# Reshaping a minibinder's interface with a Vibrio Mov34/MPN/PAD-1 family protein

How can a small helical protein cover a surface that changes chemistry every few residues? This site on a Vibrio Mov34/MPN/PAD-1 family protein poses that problem. One helix sets basic side chains near a tryptophan and a glutamate, while neighboring loops mix acidic residues with glycine and proline. A binder has to accommodate both charges and the nonpolar patches between them.

Target sequence: MCEPLIMTYLNKTIVVEPNVQLDLQEYRQCRPNQPEQGGTLLGEWRGEHMRVTRITRPQTTDKATRNSFVRCGRTHSKLIRIEWEKSGGLTNYLGEWHTHPEPYPTPSTTDLTNWKRLNGPDPVLLMIQGTVDTWWGILVRGQFYCITNSHSQSLVYE

Starting binder, 86 residues: KSDEELREVYLALKRALEEYPIDEEIKPYAYAFYRLLSQFDEDDPLESVEEMIRFLEAGIRLYRNNPRAARFYREMLEKLRELLRQ

In silico complex, binder last:
Amino acid sequence: MCEPLIMTYLNKTIVVEPNVQLDLQEYRQCRPNQPEQGGTLLGEWRGEHMRVTRITRPQTTDKATRNSFVRCGRTHSKLIRIEWEKSGGLTNYLGEWHTHPEPYPTPSTTDLTNWKRLNGPDPVLLMIQGTVDTWWGILVRGQFYCITNSHSQSLVYE
Amino acid sequence: KSDEELREVYLALKRALEEYPIDEEIKPYAYAFYRLLSQFDEDDPLESVEEMIRFLEAGIRLYRNNPRAARFYREMLEKLRELLRQ
């Protein structure tokens, strides 16, 4: 039985539900010609803490290659609105996920450049699913942090 | 409206949201809408704006029993519609 993943960023807690972890693992880039896939992370704000409960899944309108992924904002925002409405406003956008073909993923320069555009007044949770391991990070006030189970660390030397 | 004009509507609405006074009571509703705005699709501005309308209308309905939240969404919808008429 998969347990919730519990992480900390800047003294705030992120809980990732088991169903989310299982769903993300299904998208592992294990086939030789499989393009990257991705979507959004959804869930609940509990004050400044996050509980990740859902994802949006890859859409045919997304653009992907073996080493890049750009989700269609229009189609994913429609999915986000549907979940938001169904939940009575409780399920919200929390962040981004996509896959990498390597076992122990880290974000590329392209990933970081694309993600910087998401900077806003609230944090953005970031996830990369590798073939073996996962990478978790967060964008807070223009800065990227790498997150571990016990605490967050700054990703960047900027 | 052209794609360029719709992009200008989007930018003006984003500025209006960034200038909107946000307190702790309004924060979750304003952030939800900000995240929708951040999904603006340069390749399909009309559908992006239409999705903004749908989201704002849904917020008014969803929060009909929360006057502060409903007012926030109503004010954003009124601003968007004003921008579309210009």
């Amino acid at each position: 039985m998969c347990e919730p993943l519990i992480m900390t960023y800047l003294n705030k807690t992120i809980v990732v539900e088991p169903n989310v972890q299982l769903d993300l693992q299904e998208y592992r880039q294990c086939r030789p010609n499989q393009p990257e896939q991705g979507g959004t992370l959804l869930g609940e704000w509990r004050g400044e803490h996050m509980r990740v409960t859902r994802i949006t899944r890859p859409q045919t309108t997304d653009k992907a290659t073996r080493n890049s992924f750009v989700r269609c904002g229009r189609t994913h925002s429609k999915l986000i609105r549907i979940e938001w409405e169904k939940s009575g406003g409780l399920t919200n956008y929390l962040g981004e996920w996509h896959t990498h073909p390597e076992p122990y993923p880290t974000p590329s320069t392209t990933d970081l450049t694309n993600w910087k555009r998401l900077n806003g007044p609230d944090p953005v949770l970031l996830m990369i699913q590798g073939t073996v391991d996962t990478w978790w990070g967060i964008l807070v006030r223009g800065q990227f942090y790498c997150i571990t189970n016990s605490h967050s660390q700054s990703l960047v030397y900027e | 409206k052209s794609d360029e004009e719709l992009r200008e509507v989007y930018l003006a609405l984003k500025r209006a949201l960034e200038e909107y006074p946000i307190d702790e009571e309004i924060k979750p509703y304003a952030y939800a809408f900000y995240r929708l705005l951040s999904q603006f699709d340069e390749d399909d501005p009309l559908e992006s704006v239409e999705e903004m309308i749908r989201f704002l209308e849904a917020g008014i309905r969803l929060y009909r029993n929360n006057p502060r939240a409903a007012r926030f969404y109503r004010e954003m919808l009124e601003k968007l519609r004003e921008l579309l008429r210009q």

All structures and outcomes here came from computation, with nothing measured in the laboratory. Each trial was built on and compared with the reference, meaning the best design up to that point.

Trial 1. E51S+A58F changed two positions in the binder's third helix. E51 had lain against target K78 and R81, forming a salt bridge with the latter, and A58 had touched target E85. The pair was predicted to weaken binding greatly and was dropped. The model could not place this variant reliably. Serine cannot supply the salt bridge, and phenylalanine may have been too large, but their effects could not be separated.

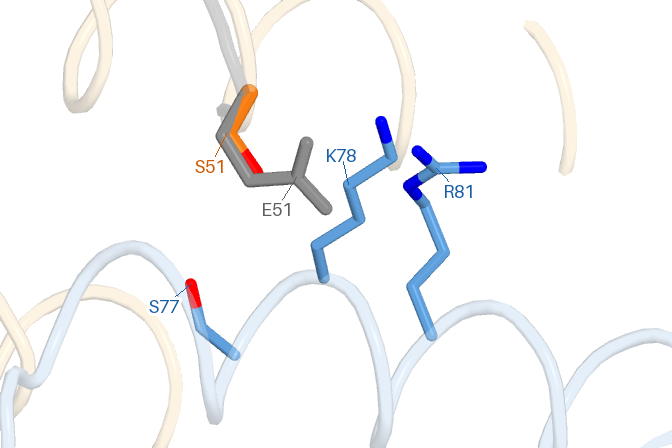
E51S laid onto the earlier design's pose near target S77, K78 and R81, with the old side chain gray, the new one orange and target residues blue. Throughout, dashed lines are the polar contacts of just the one model drawn; the text goes by what most predictions agree on, which may be fewer bonds.

Trial 2. Y34K+R61K put lysine at two binder positions. Y34, in the second helix, had rested on target G120 and P121, while R61, in the third, had paired with target E85. This variant came out far behind in the prediction, leaving the reference unchanged. No trustworthy bound structure emerged. Aromatic rings pack well against proline, so losing the tyrosine was a plausible cost, though lysine might also have paired less well with E85.

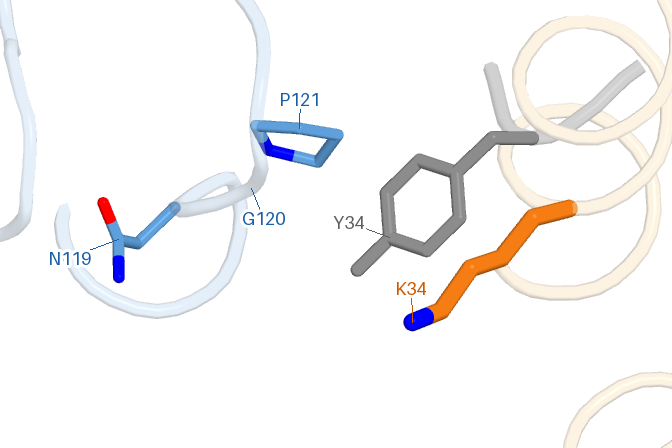
Y34K beside target N119, G120 and P121.

Trial 3. A32E lengthened a second-helix residue that had only grazed target W84 and N92. The calculation disfavored it, and alanine stayed. The glutamate packed against W84 and hydrogen-bonded to it, but binder R35 lost its hydrogen bonds to the backbone of target L118 and D122, and binder A58 left target E85. Making room for a charged group may have disturbed more than the new bond repaid.

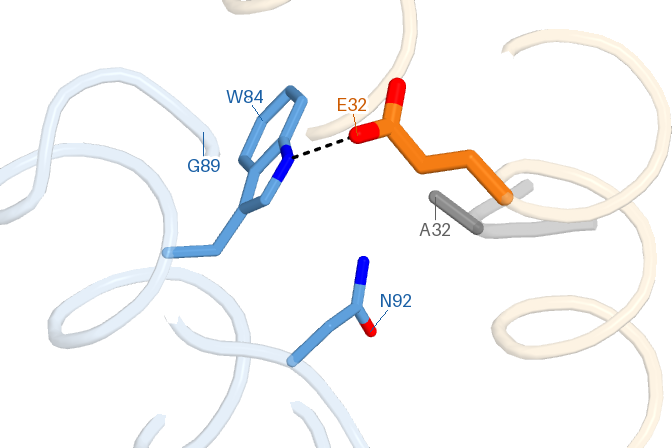
A32E with target W84, G89 and N92.

Trial 4. Y31F removed the hydroxyl from a second-helix ring that lay on target P121 and D122. The design ranked about level with the reference and was not adopted. Phenylalanine kept both contacts, suggesting that the hydroxyl had contributed little.

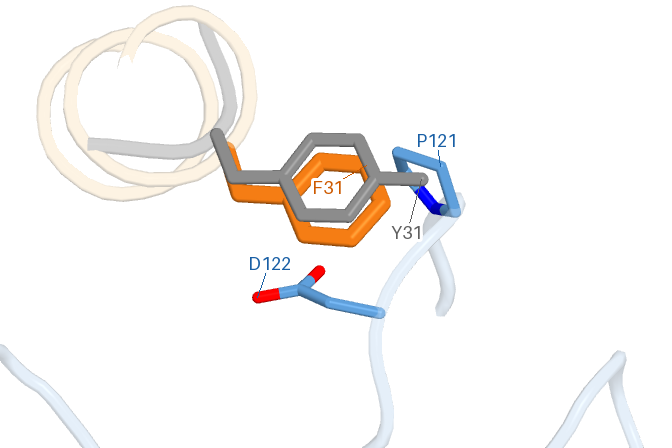
Y31F next to target P121 and D122.

Trial 5. A58K placed a long, positive side chain where alanine had touched target E85. By the model, the variant was much less likely to bind, and it was discarded. The lysine did form a salt bridge with E85 and also reached target W84. Elsewhere, new hydrogen bonds appeared, but binder D43 lost its salt bridge to target K63 and binder R35 lost a backbone hydrogen bond. Position 58 may have had too little room for lysine, whatever its charge offered.

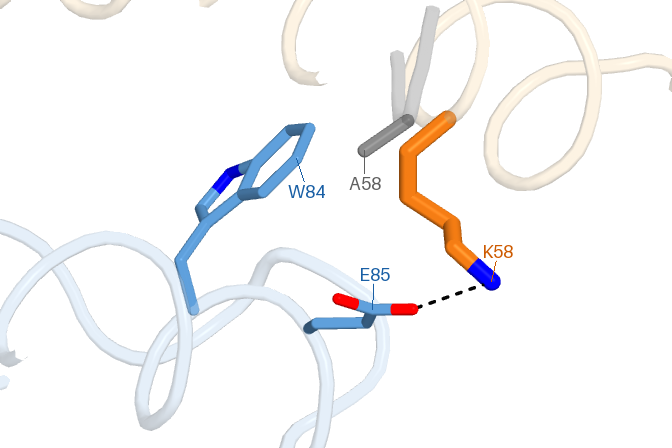
A58K facing target W84 and E85.

Trial 6. R35L+L62F altered both of the binder's contacting helices. R35 had packed against target Y93, hydrogen-bonded to the backbone of L118 and D122, and formed a salt bridge with D122. L62 had touched target W84 and G88. The combination ranked far lower and was set aside. With no dependable structure to inspect, the cause stayed open: leucine might have suited the partly polar surroundings poorly, or phenylalanine might have crowded W84.

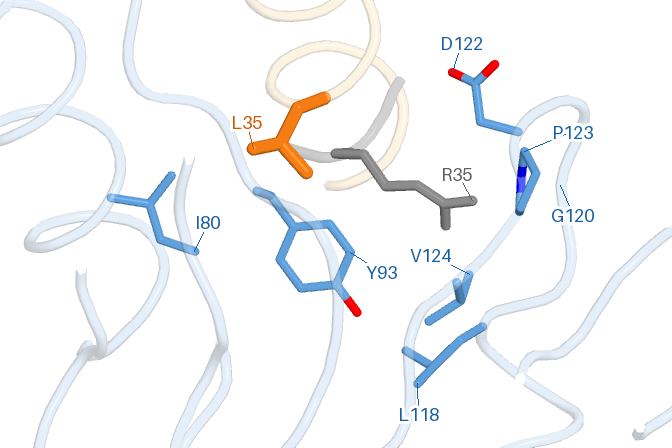
R35L among target I80, Y93, L118, G120, D122, P123 and V124.

Trial 7. Y31R exchanged the ring lying on target P121 and D122 for a flexible cation. This replacement was predicted to strengthen binding, and the variant became the reference. R31 packed against target W45 and D122 and took over the salt bridge to D122 from binder R35. Binder Y73 also came into contact with target W84. Arginine probably suited this spot because it could lie against a tryptophan while pairing with an acid, which neither tyrosine nor phenylalanine had done.

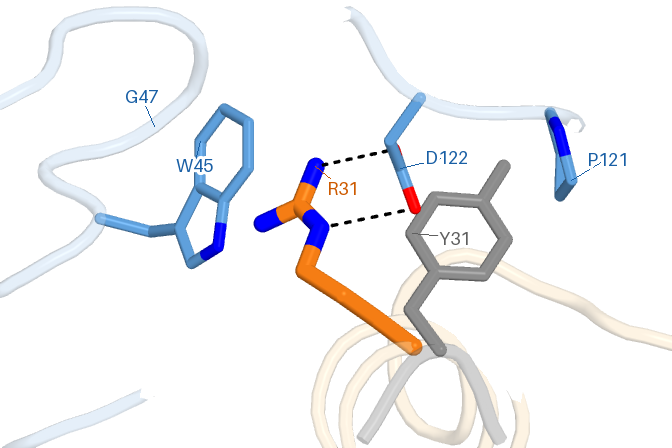
Y31R with target W45, G47, P121 and D122.

Trial 8. F55Y added a hydroxyl to the third-helix ring that sat against target R81 and W84. The calculation strongly disfavored it, so phenylalanine remained. Tyrosine touched the same two residues, and binder R31 even gained a salt bridge to target E48, so the contacts did not explain the result. One possibility is that the hydroxyl was buried without a partner.

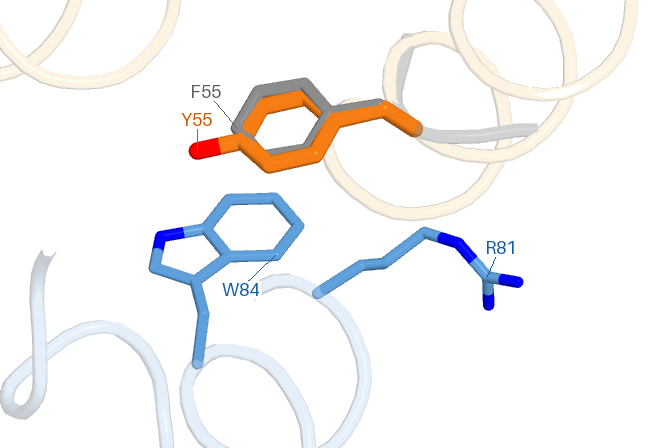
F55Y against target R81 and W84.

Trial 9. R31E+A58I reversed the charge of the residue contacting target W45 and D122, and enlarged the alanine beside target E85. Binding was predicted to weaken sharply, and neither replacement was kept. The binder's placement was too uncertain to read contacts from. Glutamate would be expected to repel D122, while isoleucine, like the other large residues tried at 58, may not have fitted. Either could have been enough.

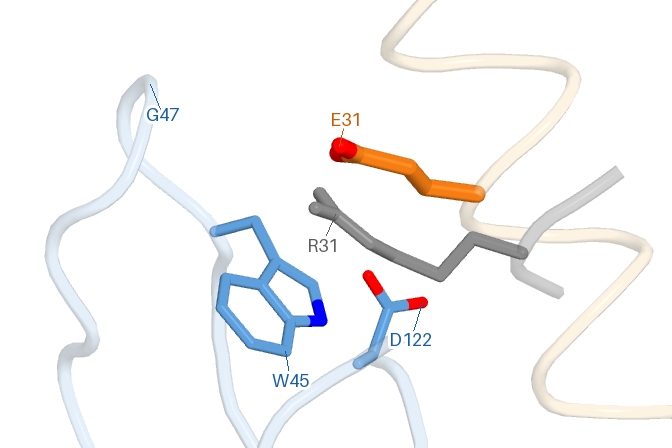
R31E near target W45, G47 and D122.

Trial 10. D41E+Y73W enlarged two binder residues. D41, in a loop, had packed against target R74 and formed a salt bridge with it, and Y73, in the fourth helix, had touched target W84. The variant came out behind in the prediction and went no further. E41 instead contacted target G73 and hydrogen-bonded to its backbone, while W73 stayed on W84. Binder D43 also lost its salt bridge to target K63. The longer acid may have misaligned the loop, although the tryptophan could have shared the cost.

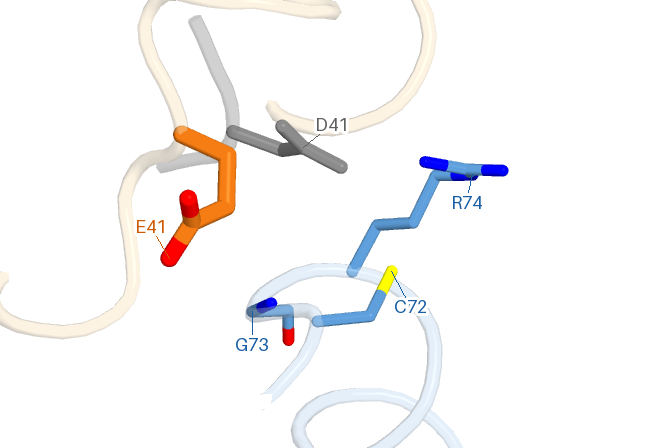
D41E alongside target C72, G73 and R74.

Trial 11. I26L+R35G changed two residues in the second helix. I26 had made no lasting contact with the target, whereas R35 had packed against target Y93 and hydrogen-bonded to the backbone of L118 and D122. The pair ranked higher and became the new reference. L26 remained clear of the target, and G35 only brushed Y93. However, binder R31 gained a salt bridge to target E48 and a hydrogen bond to the backbone of G47, and binder A32 settled against target W84. Removing a bulky positive neighbor may have let R31 and its helix seat better, though a contribution from L26 could not be excluded.

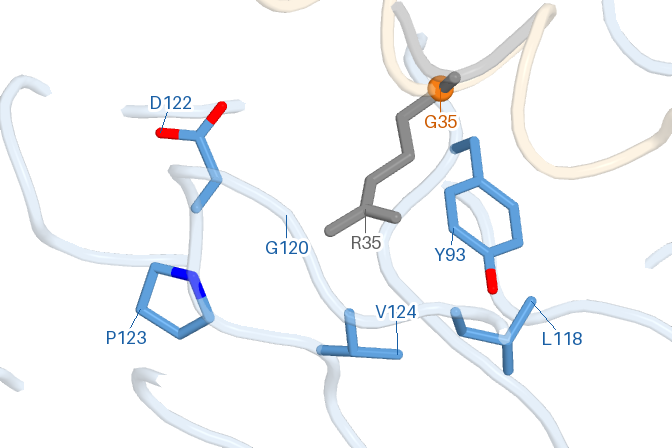
R35G with target Y93, L118, G120, D122, P123 and V124.

Trial 12. E47K reversed the charge of a third-helix residue that leaned on target R74. Predicted binding was essentially unchanged, and the reference stood. Lysine still touched R74, although binder D41 lost a hydrogen bond to that residue's backbone. The glutamate had formed no salt bridge there, which may explain why its charge mattered so little.

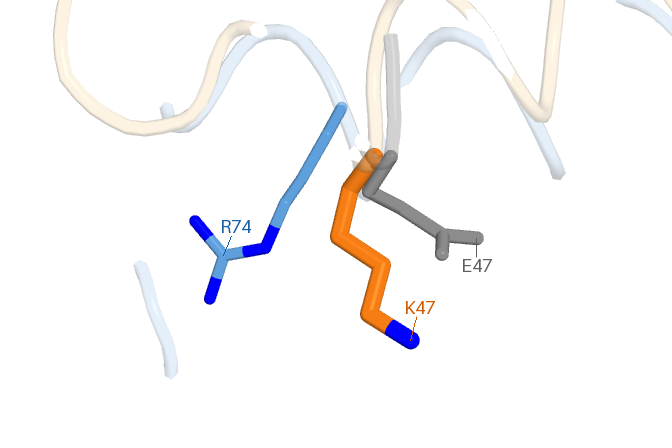
E47K beside target R74.

Trial 13. K14M+L62V replaced a first-helix lysine that scarcely reached target N119 and the leucine resting on target W84 and G88. The model rated this variant less likely to bind, and it was not carried forward. M14 made no consistent target contact. V62 touched E85 and G88 but no longer W84. Shortening the leucine seemed the likelier cause, especially as valine also favors helices less, but neither replacement was tested alone.

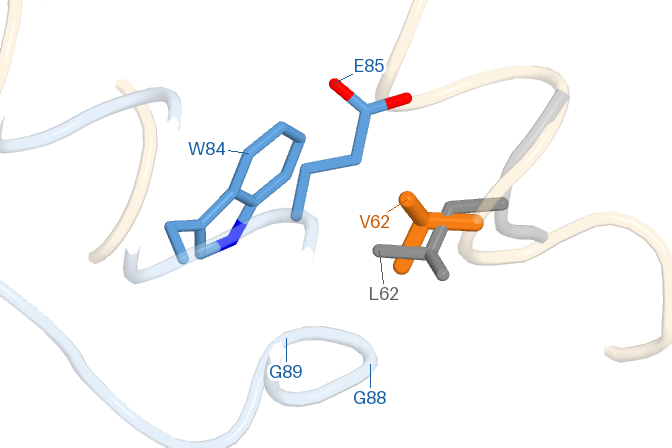
L62V with target W84, E85, G88 and G89.

Trial 14. Y34F+G35R removed the hydroxyl from the ring on target P121 and restored arginine where glycine had skimmed target Y93. The variant fell far behind in the prediction, and the reference was retained. F34 stayed on P121, and R35 regained its packing and backbone hydrogen bonds. Meanwhile, binder K27 and R31 both lost salt bridges to target E48, and R31 lost its bond to target G47. This mirrored trial 11 and suggested that arginine at 35 competed with the network around R31, though Y34F may also have contributed.

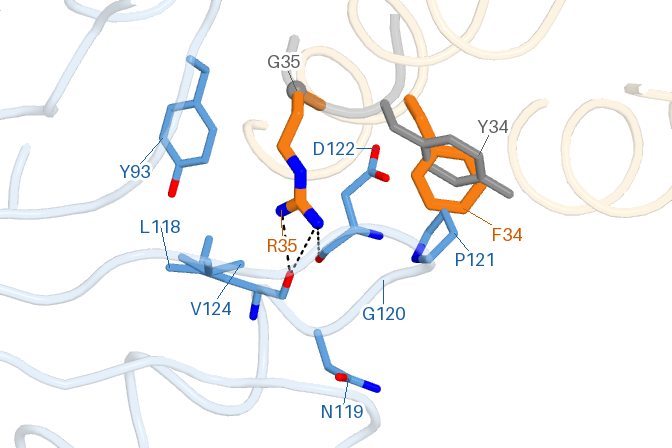
G35R and Y34F near target Y93, L118, N119, G120, P121, D122 and V124.

Trial 15. Q39W put a large ring in place of a second-helix glutamine that had hydrogen-bonded to target R71 and packed against S77, I80 and Y93. It was disfavored by the calculation, so glutamine was kept. Tryptophan touched all of those residues, plus target T40, H76 and E96, but lost the hydrogen bond. Broader contact apparently did not make up for that bond, or for covering polar groups.

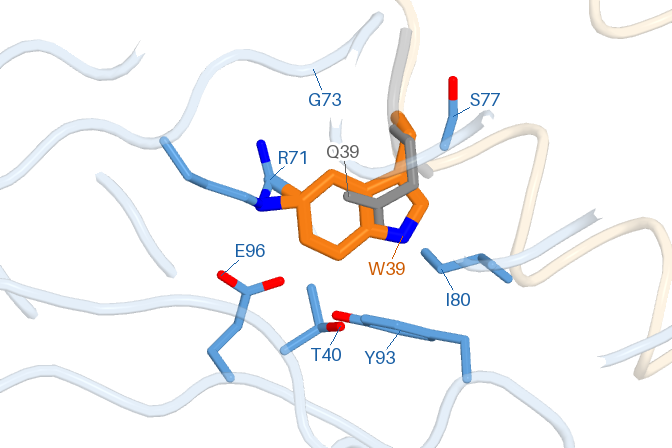
Q39W amid target T40, R71, G73, S77, I80, Y93 and E96.

The best design overall was the reference from trial 11, carrying I26L+Y31R+R35G. It ranked far above the starting binder in the prediction, and its interface was modelled with confidence.

Final binder: KSDEELREVYLALKRALEEYPIDEELKPYARAFYGLLSQFDEDDPLESVEEMIRFLEAGIRLYRNNPRAARFYREMLEKLRELLRQ

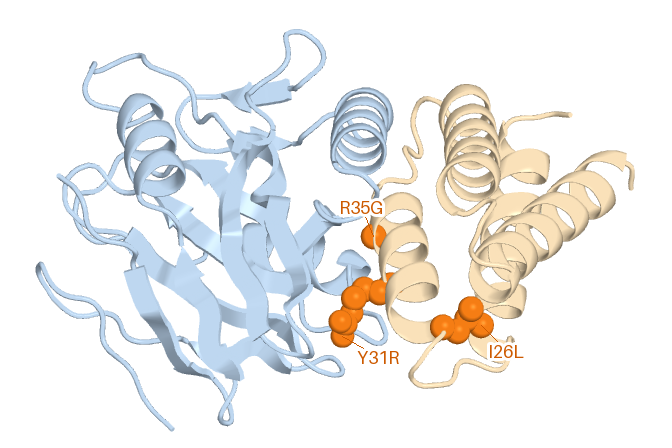
The final complex, with the target pale blue, the binder pale orange and side chains that differ from the start shown as orange spheres.

For this target, the predictions favored arginine at binder position 31, lying against target W45 and pairing with E48 and D122, with binder K27 also reaching E48. Alongside it they favored glycine over arginine at 35, although that preference was seen only in paired replacements. Around target W84, they favored compact nonpolar packing: alanine at binder 32 and 58, phenylalanine at 55 and, less certainly, leucine at 62. Glutamine at 39 supplied a hydrogen bond to target R71. The best design also kept binder Y34 on target P121 and salt bridges from binder D44, E51 and R61 to target R74, R81 and E85, respectively, though none of these was tested alone. Binder position 47 tolerated either charge.

The calculations argued against bulk at binder positions 39 and 58, a hydroxyl at 55, glutamate at 32 and probably an acid at 31. Extra contacts often accompanied a lower predicted rank, so a replacement was best judged by its effect on the whole interface.